The target was the ATP synthase delta subunit of Clostridium botulinum, or possibly one domain of it. The site was a mostly helical surface, where isoleucine, leucine and phenylalanine side chains lay among charged and polar ones.

Target sequence: MYEYLDRRYALALYEVAEENNKVDEYLKDLKEVVNIIKNSEDICKILKHPEINTSRKKEIFTELFKDKVDDKILSFLLVLIEKDRILYLEEKLKEMEKIYLEKNNMILANVKTVIPLLKEEREELIEKLGNKYNKKIILEEEIDKSIIGGVYVRVGDDVLDGTLSTRLKDIKKMMLKRE

Starting design, a 66-residue minibinder: GEEEEREREDARLLRELKEAQDNADVEEAERIFRRILRRGNEIAVLIAKAFMRVFRWRMRRRRRRQ

Modelled complex:
Amino acid sequence: MYEYLDRRYALALYEVAEENNKVDEYLKDLKEVVNIIKNSEDICKILKHPEINTSRKKEIFTELFKDKVDDKILSFLLVLIEKDRILYLEEKLKEMEKIYLEKNNMILANVKTVIPLLKEEREELIEKLGNKYNKKIILEEEIDKSIIGGVYVRVGDDVLDGTLSTRLKDIKKMMLKRE
Amino acid sequence: GEEEEREREDARLLRELKEAQDNADVEEAERIFRRILRRGNEIAVLIAKAFMRVFRWRMRRRRRRQ
Repeated sequence: MYEYLDRRYALALYEVAEENNKVDEYLKDLKEVVNIIKNSEDICKILKHPEINTSRKKEIFTELFKDKVDDKILSFLLVLIEKDRILYLEEKLKEMEKIYLEKNNMILANVKTVIPLLKEEREELIEKLGNKYNKKIILEEEIDKSIIGGVYVRVGDDVLDGTLSTRLKDIKKMMLKRE
Repeated sequence: GEEEEREREDARLLRELKEAQDNADVEEAERIFRRILRRGNEIAVLIAKAFMRVFRWRMRRRRRRQ
């Protein structure tokens, strides 16, 4: 139930952002607010405090963020406080990011390598994956020295093994030669 | 009573802290923040720390844009 509601809230905010031609700005503001809240024990304690009621939480957040973020971002935060969903703000951000990717014909590729990709290797991987999926590829890279074969790639639910994919075979060969 | 008076003083200090931050008066904001910390009221301290965190984030953002 909450997962369904996360997407509903995120879509509503995304549509407002589209109407105002401010999608990138809203995403940036929301990311920064999530980071502030996530990394602040004090804000989390305020949100969870049994003696601080909903009205007071809304006043505090208005004082914190008014004129620091777009007014629609502040309104979104206040709605989440009213509905007792503010602690799940990061989940709303993640759904909004998924909607952004969908709307822009983009897809996320999670890449684990034993050693960092060189610029040329990264560019080749983006090109090969883009051709395979007919989408713009966003790489999220991670170093994992325990992976077998030197390179592991996941695109959505697809796991691409270099021994099963010609497109990864050349990249794995380049990386293994550098080791 | 005495507790109500302490709450009113903490509320006043929090308003003054917010005003100092809105005016970008860093020294005054720090002075008021230290006073709130010394008074030690749990909720006022939490709110003041939250105000300072967002204030510092705004100051970093403002510098990058200029």

The binder met the target mainly through its third helix. Each candidate added substitutions to the running best, and was compared with it. Nothing was measured: all structures were modelled, and every effect on binding was a computational judgment of the predicted interface.

## Candidate 1: E42T+K49V

Binder E42 grazed target H49, and binder K49 rested against target D42. Predicted binding was weaker with E42T+K49V. The threonine had no lasting contact, while the valine still met target D42, and binder R53 lost target I36. A nonpolar valine was probably a poor partner for a carboxylate, though either substitution could have been responsible.

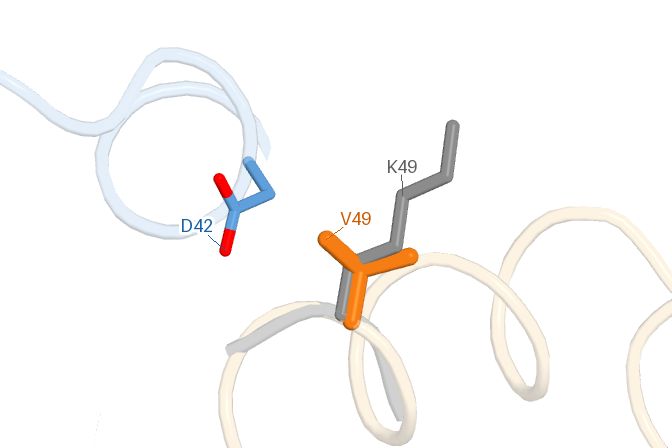
K49V beside target D42, with the old side chain in gray, the new one in orange and target residues in blue. Dashes in these pictures mark polar contacts in a single prediction; the description keeps to bonds found in a majority of the models.

## Candidate 2: L46N+R53T

Binder L46 lay against target D42, K45 and I46, while binder R53 touched target I36 and hydrogen-bonded to target S40. The pair underperformed by a wide margin in silico. Both new residues only brushed those partners, and binder R61 lost its hydrogen bond to the target K68 backbone. Small polar side chains likely left both patches poorly covered.

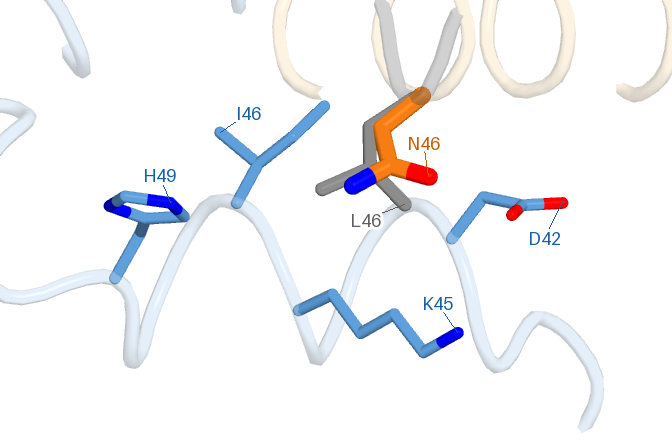
L46N with target D42, K45, I46 and H49.

## Candidate 3: G1S+K49N

Binder G1, at the chain's tip, had no regular target contact, and binder K49 leaned on target D42. The modelled interaction got stronger, making this the running best. The serine stayed out of the interface, but the asparagine added a hydrogen bond to target D42, and binder E42 formed one with target H49. An amide can donate a hydrogen bond to a carboxylate, so K49N was the likelier contributor, although it was not tested alone.

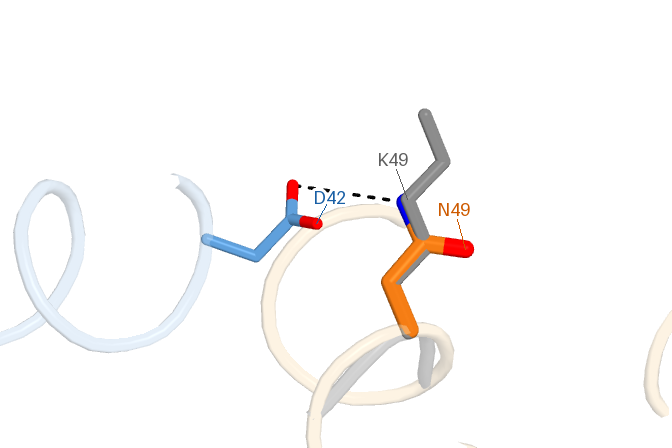
K49N next to target D42.

## Candidate 4: E42H+R58K

Binder E42 now hydrogen-bonded to target H49, and binder R58 lay along target K68. E42H+R58K was expected to reduce affinity. The lysine kept its contact, but the histidine made no stable one, and binder R65 came near the similarly charged target K28. The lost hydrogen bond and the added repulsion were both plausible costs.

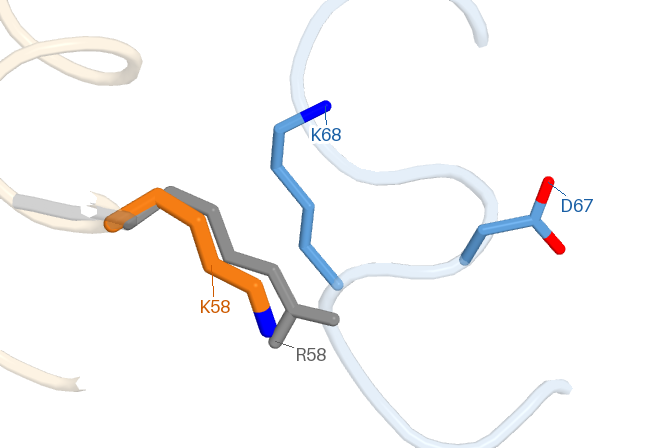
R58K near target D67 and K68.

## Candidate 5: K18M+L46K

Binder K18, on the first helix, touched target E63 and sat close to the positive target K68. Binder L46 covered target D42, K45 and I46. Predicted binding was far weaker, and the binder could not be placed reliably, so no new contacts could be read. A lysine at 46 would have put charge against the greasy target I46 and beside the positive target K45, a likely source of trouble.

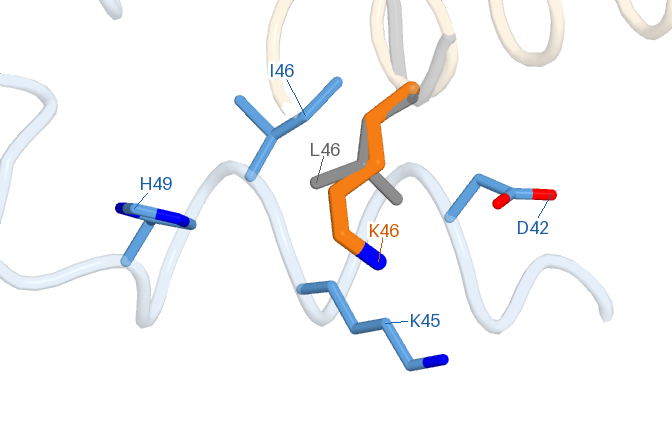
L46K laid onto the earlier design's pose, with target D42, K45, I46 and H49.

## Candidate 6: A50Q+V54A

Binder A50 nestled against target I43 and L64, and binder V54 against target L64 and F65. Together the substitutions were computed to be highly unfavorable, and the binding geometry became uncertain. Glutamine may have crowded a tight nonpolar spot, while alanine may have left a gap in the next helical turn.

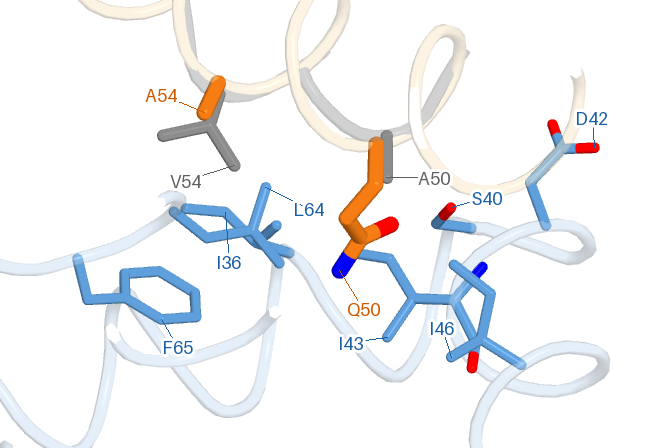
A50Q+V54A overlaid on the earlier design's pose, with target residues including I43, L64 and F65.

## Candidate 7: L46K+N49K

Binder L46 contacted target D42, K45 and I46, and binder N49 hydrogen-bonded to target D42. The modelled interaction got much weaker, with no dependable placement of the binder. Since N49K only restored the starting lysine, which had been compatible with docking, L46K was the probable main cause, consistent with candidate 5.

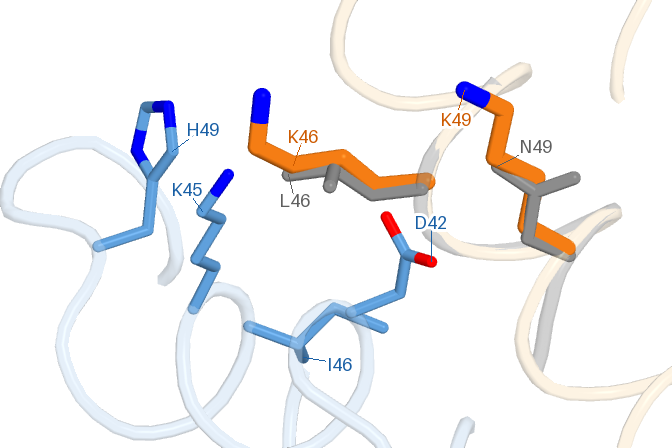
L46K+N49K with target D42, K45, I46 and H49.

## Candidate 8: W57Q+R58Q

Binder W57 spanned target E32, I36 and K68, the last of which binder R58 also touched. This candidate underperformed in silico. Glutamine 57 hydrogen-bonded to target E32 and kept I36, while glutamine 58 kept target K68. Binder K18 gained a hydrogen bond, but binder E42 and R61 lost theirs, and binder V54 left target F65. The new polar contacts apparently could not repay these losses and the removal of a broad ring.

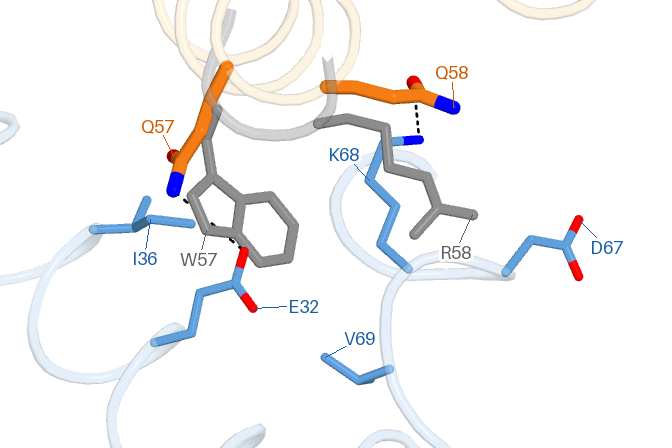
W57Q+R58Q with target E32, I36, D67, K68 and V69.

## Candidate 9: I43Y+V54M

Binder I43 sat against the target's loop residues H49 and I52, and binder V54 against target L64 and F65. The pair was expected to reduce affinity sharply, and the model did not settle on a trustworthy arrangement. Both replacements were larger, so crowding was a reasonable guess. With candidate 6, this suggested that position 54 needed a particular size, though neither candidate isolated it.

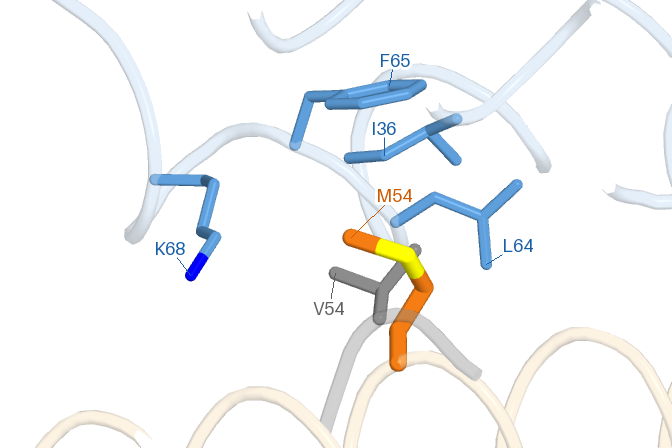
V54M among target I36, L64, F65 and K68.

## Candidate 10: A50Y+R61A

Binder A50 faced target I43 and L64. Binder R61 made salt bridges with target D29 and E32 and a hydrogen bond to the target K68 backbone, despite the nearby positive target K28. Predicted binding was much weaker, and the binder's position was left in doubt. Tyrosine probably did not fit where a methyl group had, and alanine could make none of the arginine's polar links.

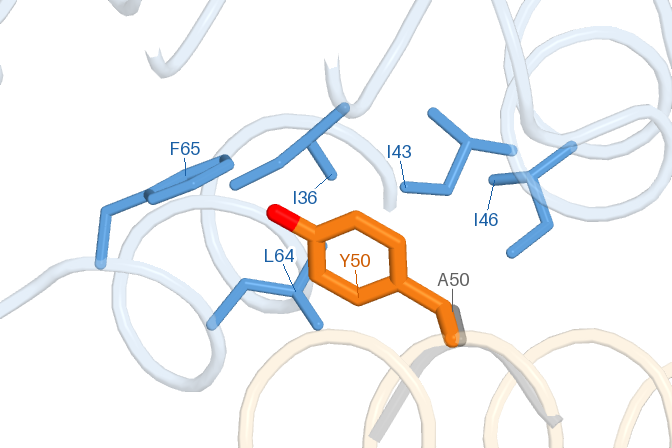
A50Y superimposed on the earlier design's pose, with target I36, I43, I46, L64 and F65.

## Candidate 11: F51D+R58T

Binder F51 lay over target E63 and L64, and binder R58 met target K68. Predicted binding was essentially unchanged, and the running best stayed. The aspartate retained target L64 and the threonine retained target K68, while both position 51 and binder K18 lost target E63. The contacts did not explain why a charge was tolerated beside leucine, but neither old side chain appeared essential.

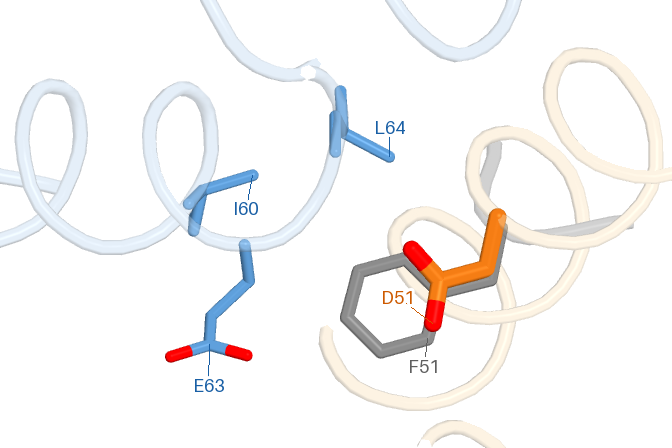
F51D near target I60, E63 and L64.

## Candidate 12: E42H+W57M

Binder E42 hydrogen-bonded to target H49, and binder W57 reached target E32, I36 and K68. The combination was computed to be unfavorable. The histidine only skimmed target H49, and the methionine held only target I36. Binder R58 gained a hydrogen bond to the target L64 backbone, but binder N49 lost its bond to target D42, and binder A50 lost both partners. This suggested a looser fit along the helix.

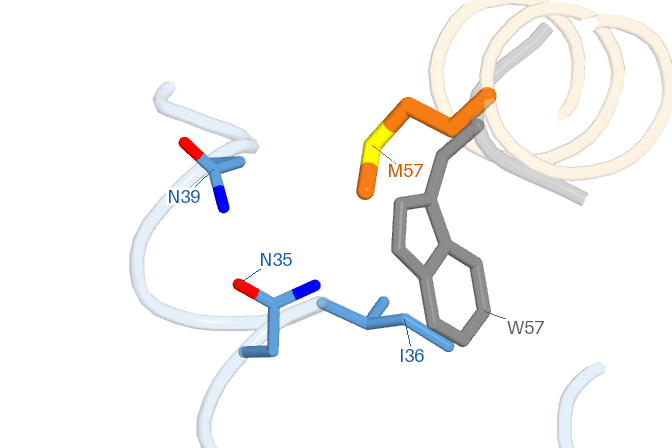
W57M with target N35, I36 and N39, the old binder laid onto the new pose.

## Candidate 13: E42V+L46F

Binder E42 had its hydrogen bond to target H49, and binder L46 its contacts with target D42, K45 and I46. The modelled interaction got far weaker. The valine had no consistent partner, yet the phenylalanine kept all three, and binder W57 and R64 gained polar links to target E32. These contacts did not account for so large a drop. Position 46 may have needed leucine's shape as well as its nonpolar character.

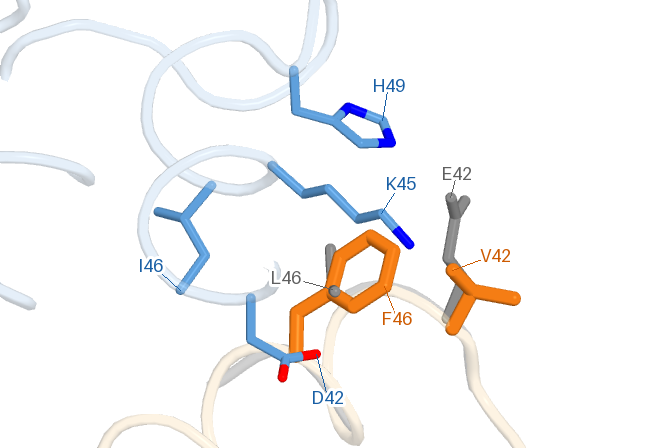
E42V+L46F with target D42, K45, I46 and H49.

## Candidate 14: K18D+I47V

Binder K18 touched target E63 and lay near target K68, and binder I47 pressed against target I60. This pair underperformed badly in silico. The aspartate hardly reached target E63, the valine still met target I60, and binder E42 lost its hydrogen bond. Placing one acid near another may have caused repulsion, and the shorter valine may have fitted less snugly.

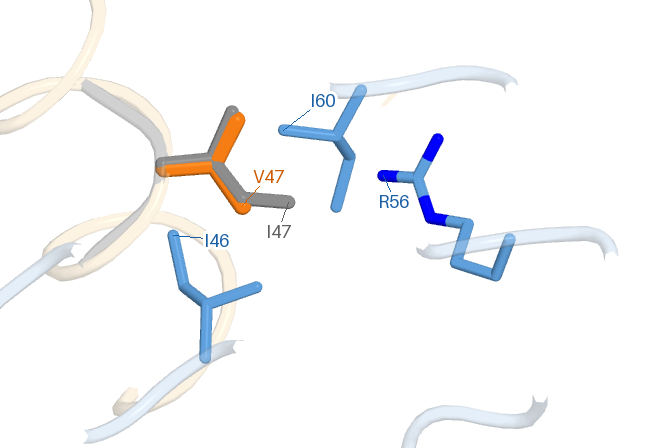
I47V with target I46, R56 and I60.

## Candidate 15: R53L+W57K

Binder R53 contacted target I36 and S40 and hydrogen-bonded to the target N39 backbone. Binder W57 covered target E32, I36 and K68. The substitutions were expected to reduce affinity. The leucine kept only target S40 and the lysine only target I36, while binder V54 and R58 lost target F65 and K68, respectively. Thinner coverage of this end of the site was the likely reason.

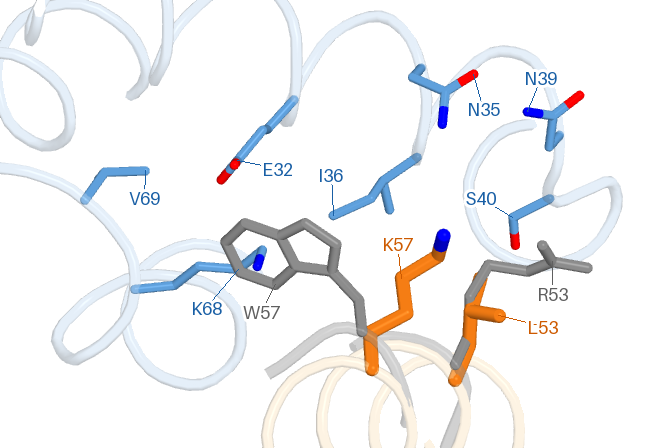
R53L+W57K with target residues including E32, I36, N39, S40 and K68.

## Candidate 16: R53F+R58Y

Binder R53 met target I36, S40 and the N39 backbone, while binder R58 touched only target K68. This candidate outperformed the running best in silico and replaced it. The phenylalanine lay across target I36, N39 and S40. The tyrosine reached target E32, I36 and K68 and hydrogen-bonded to E32. Binder W57 added target N35 and its own bond to E32, and binder K18 bonded to the target E63 backbone. Aromatic cover around target I36 probably outweighed the loss of binder A50's contacts and binder E42's hydrogen bond, though the two substitutions could not be separated.

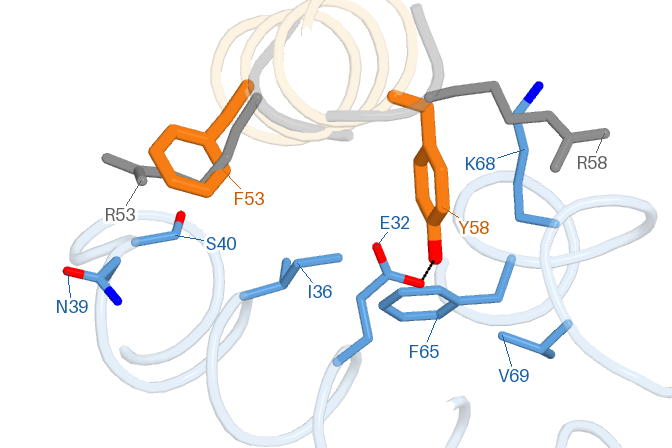
R53F+R58Y with target residues including E32, I36, N39, S40 and K68.

## Candidate 17: K18I+I47W

Binder K18 touched target E63 and hydrogen-bonded to its backbone, and binder I47 met target I60. Predicted binding was weaker. Isoleucine 18 kept the contact without the bond, while the tryptophan reached target R56 as well as I60. The extra surface evidently did not help enough, perhaps because of the lost hydrogen bond or an awkward fit for the ring.

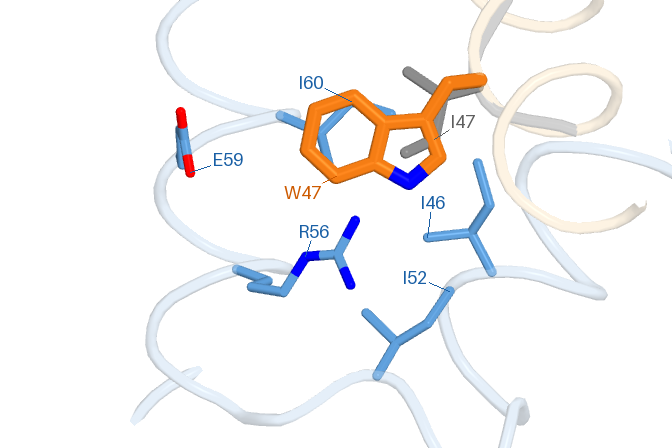
I47W among target I46, I52, R56, E59 and I60.

## Candidate 18: W57I+M59E

Binder W57 contacted target E32, N35 and I36 and hydrogen-bonded to E32, whereas binder M59 had no persistent partner. The modelled interaction stayed about level, and the candidate was not carried forward. The isoleucine touched only target I36, and the glutamate remained out of contact. With binder F53 and Y58 also covering target I36, the tryptophan may have mattered less than before.

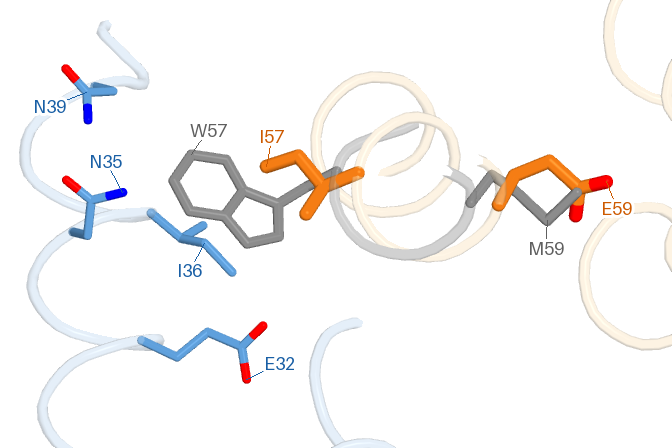
W57I+M59E with target E32, N35, I36 and N39.

## Overall best design

Candidate 16 was the overall best, carrying G1S+K49N+R53F+R58Y. Its predicted binding was far stronger than the starting design's, and its interface was modelled with confidence.

Final sequence: SEEEEREREDARLLRELKEAQDNADVEEAERIFRRILRRGNEIAVLIANAFMFVFRWYMRRRRRRQ

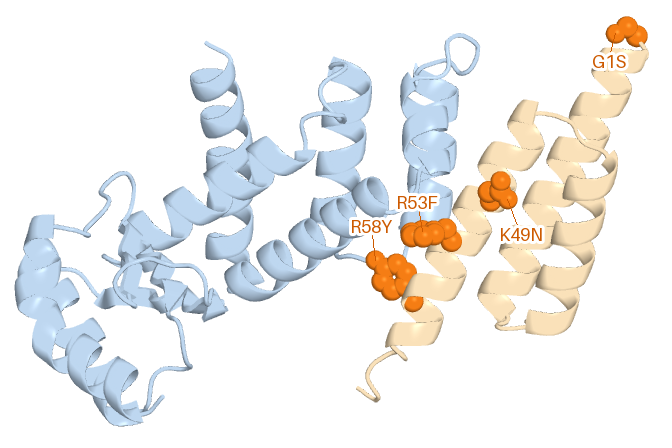
The final complex, with the target in pale blue, the binder in pale orange and side chains that differ from the start as orange spheres.

## What the predictions favored

The predictions favored a nonpolar stripe along the binder's third helix: I43 against target H49 and I52, L46 against target I46, I47 against target I60, and V54 against target L64, with a small alanine at binder position 50. Beside it, they favored binder F53 and Y58 together over target I36, and polar partners for the target's acids: binder N49 for D42, Y58 and R61 for E32, and K18 for E63. Binder positions 51 and 59 appeared tolerant, as did 57 once the aromatic pair was present.

They disfavored polar, charged or aromatic replacements for binder L46, larger residues at 50, resizing at 43, 47 or 54, and an acid at 18. Because all substitutions came in pairs, these preferences remained inferences.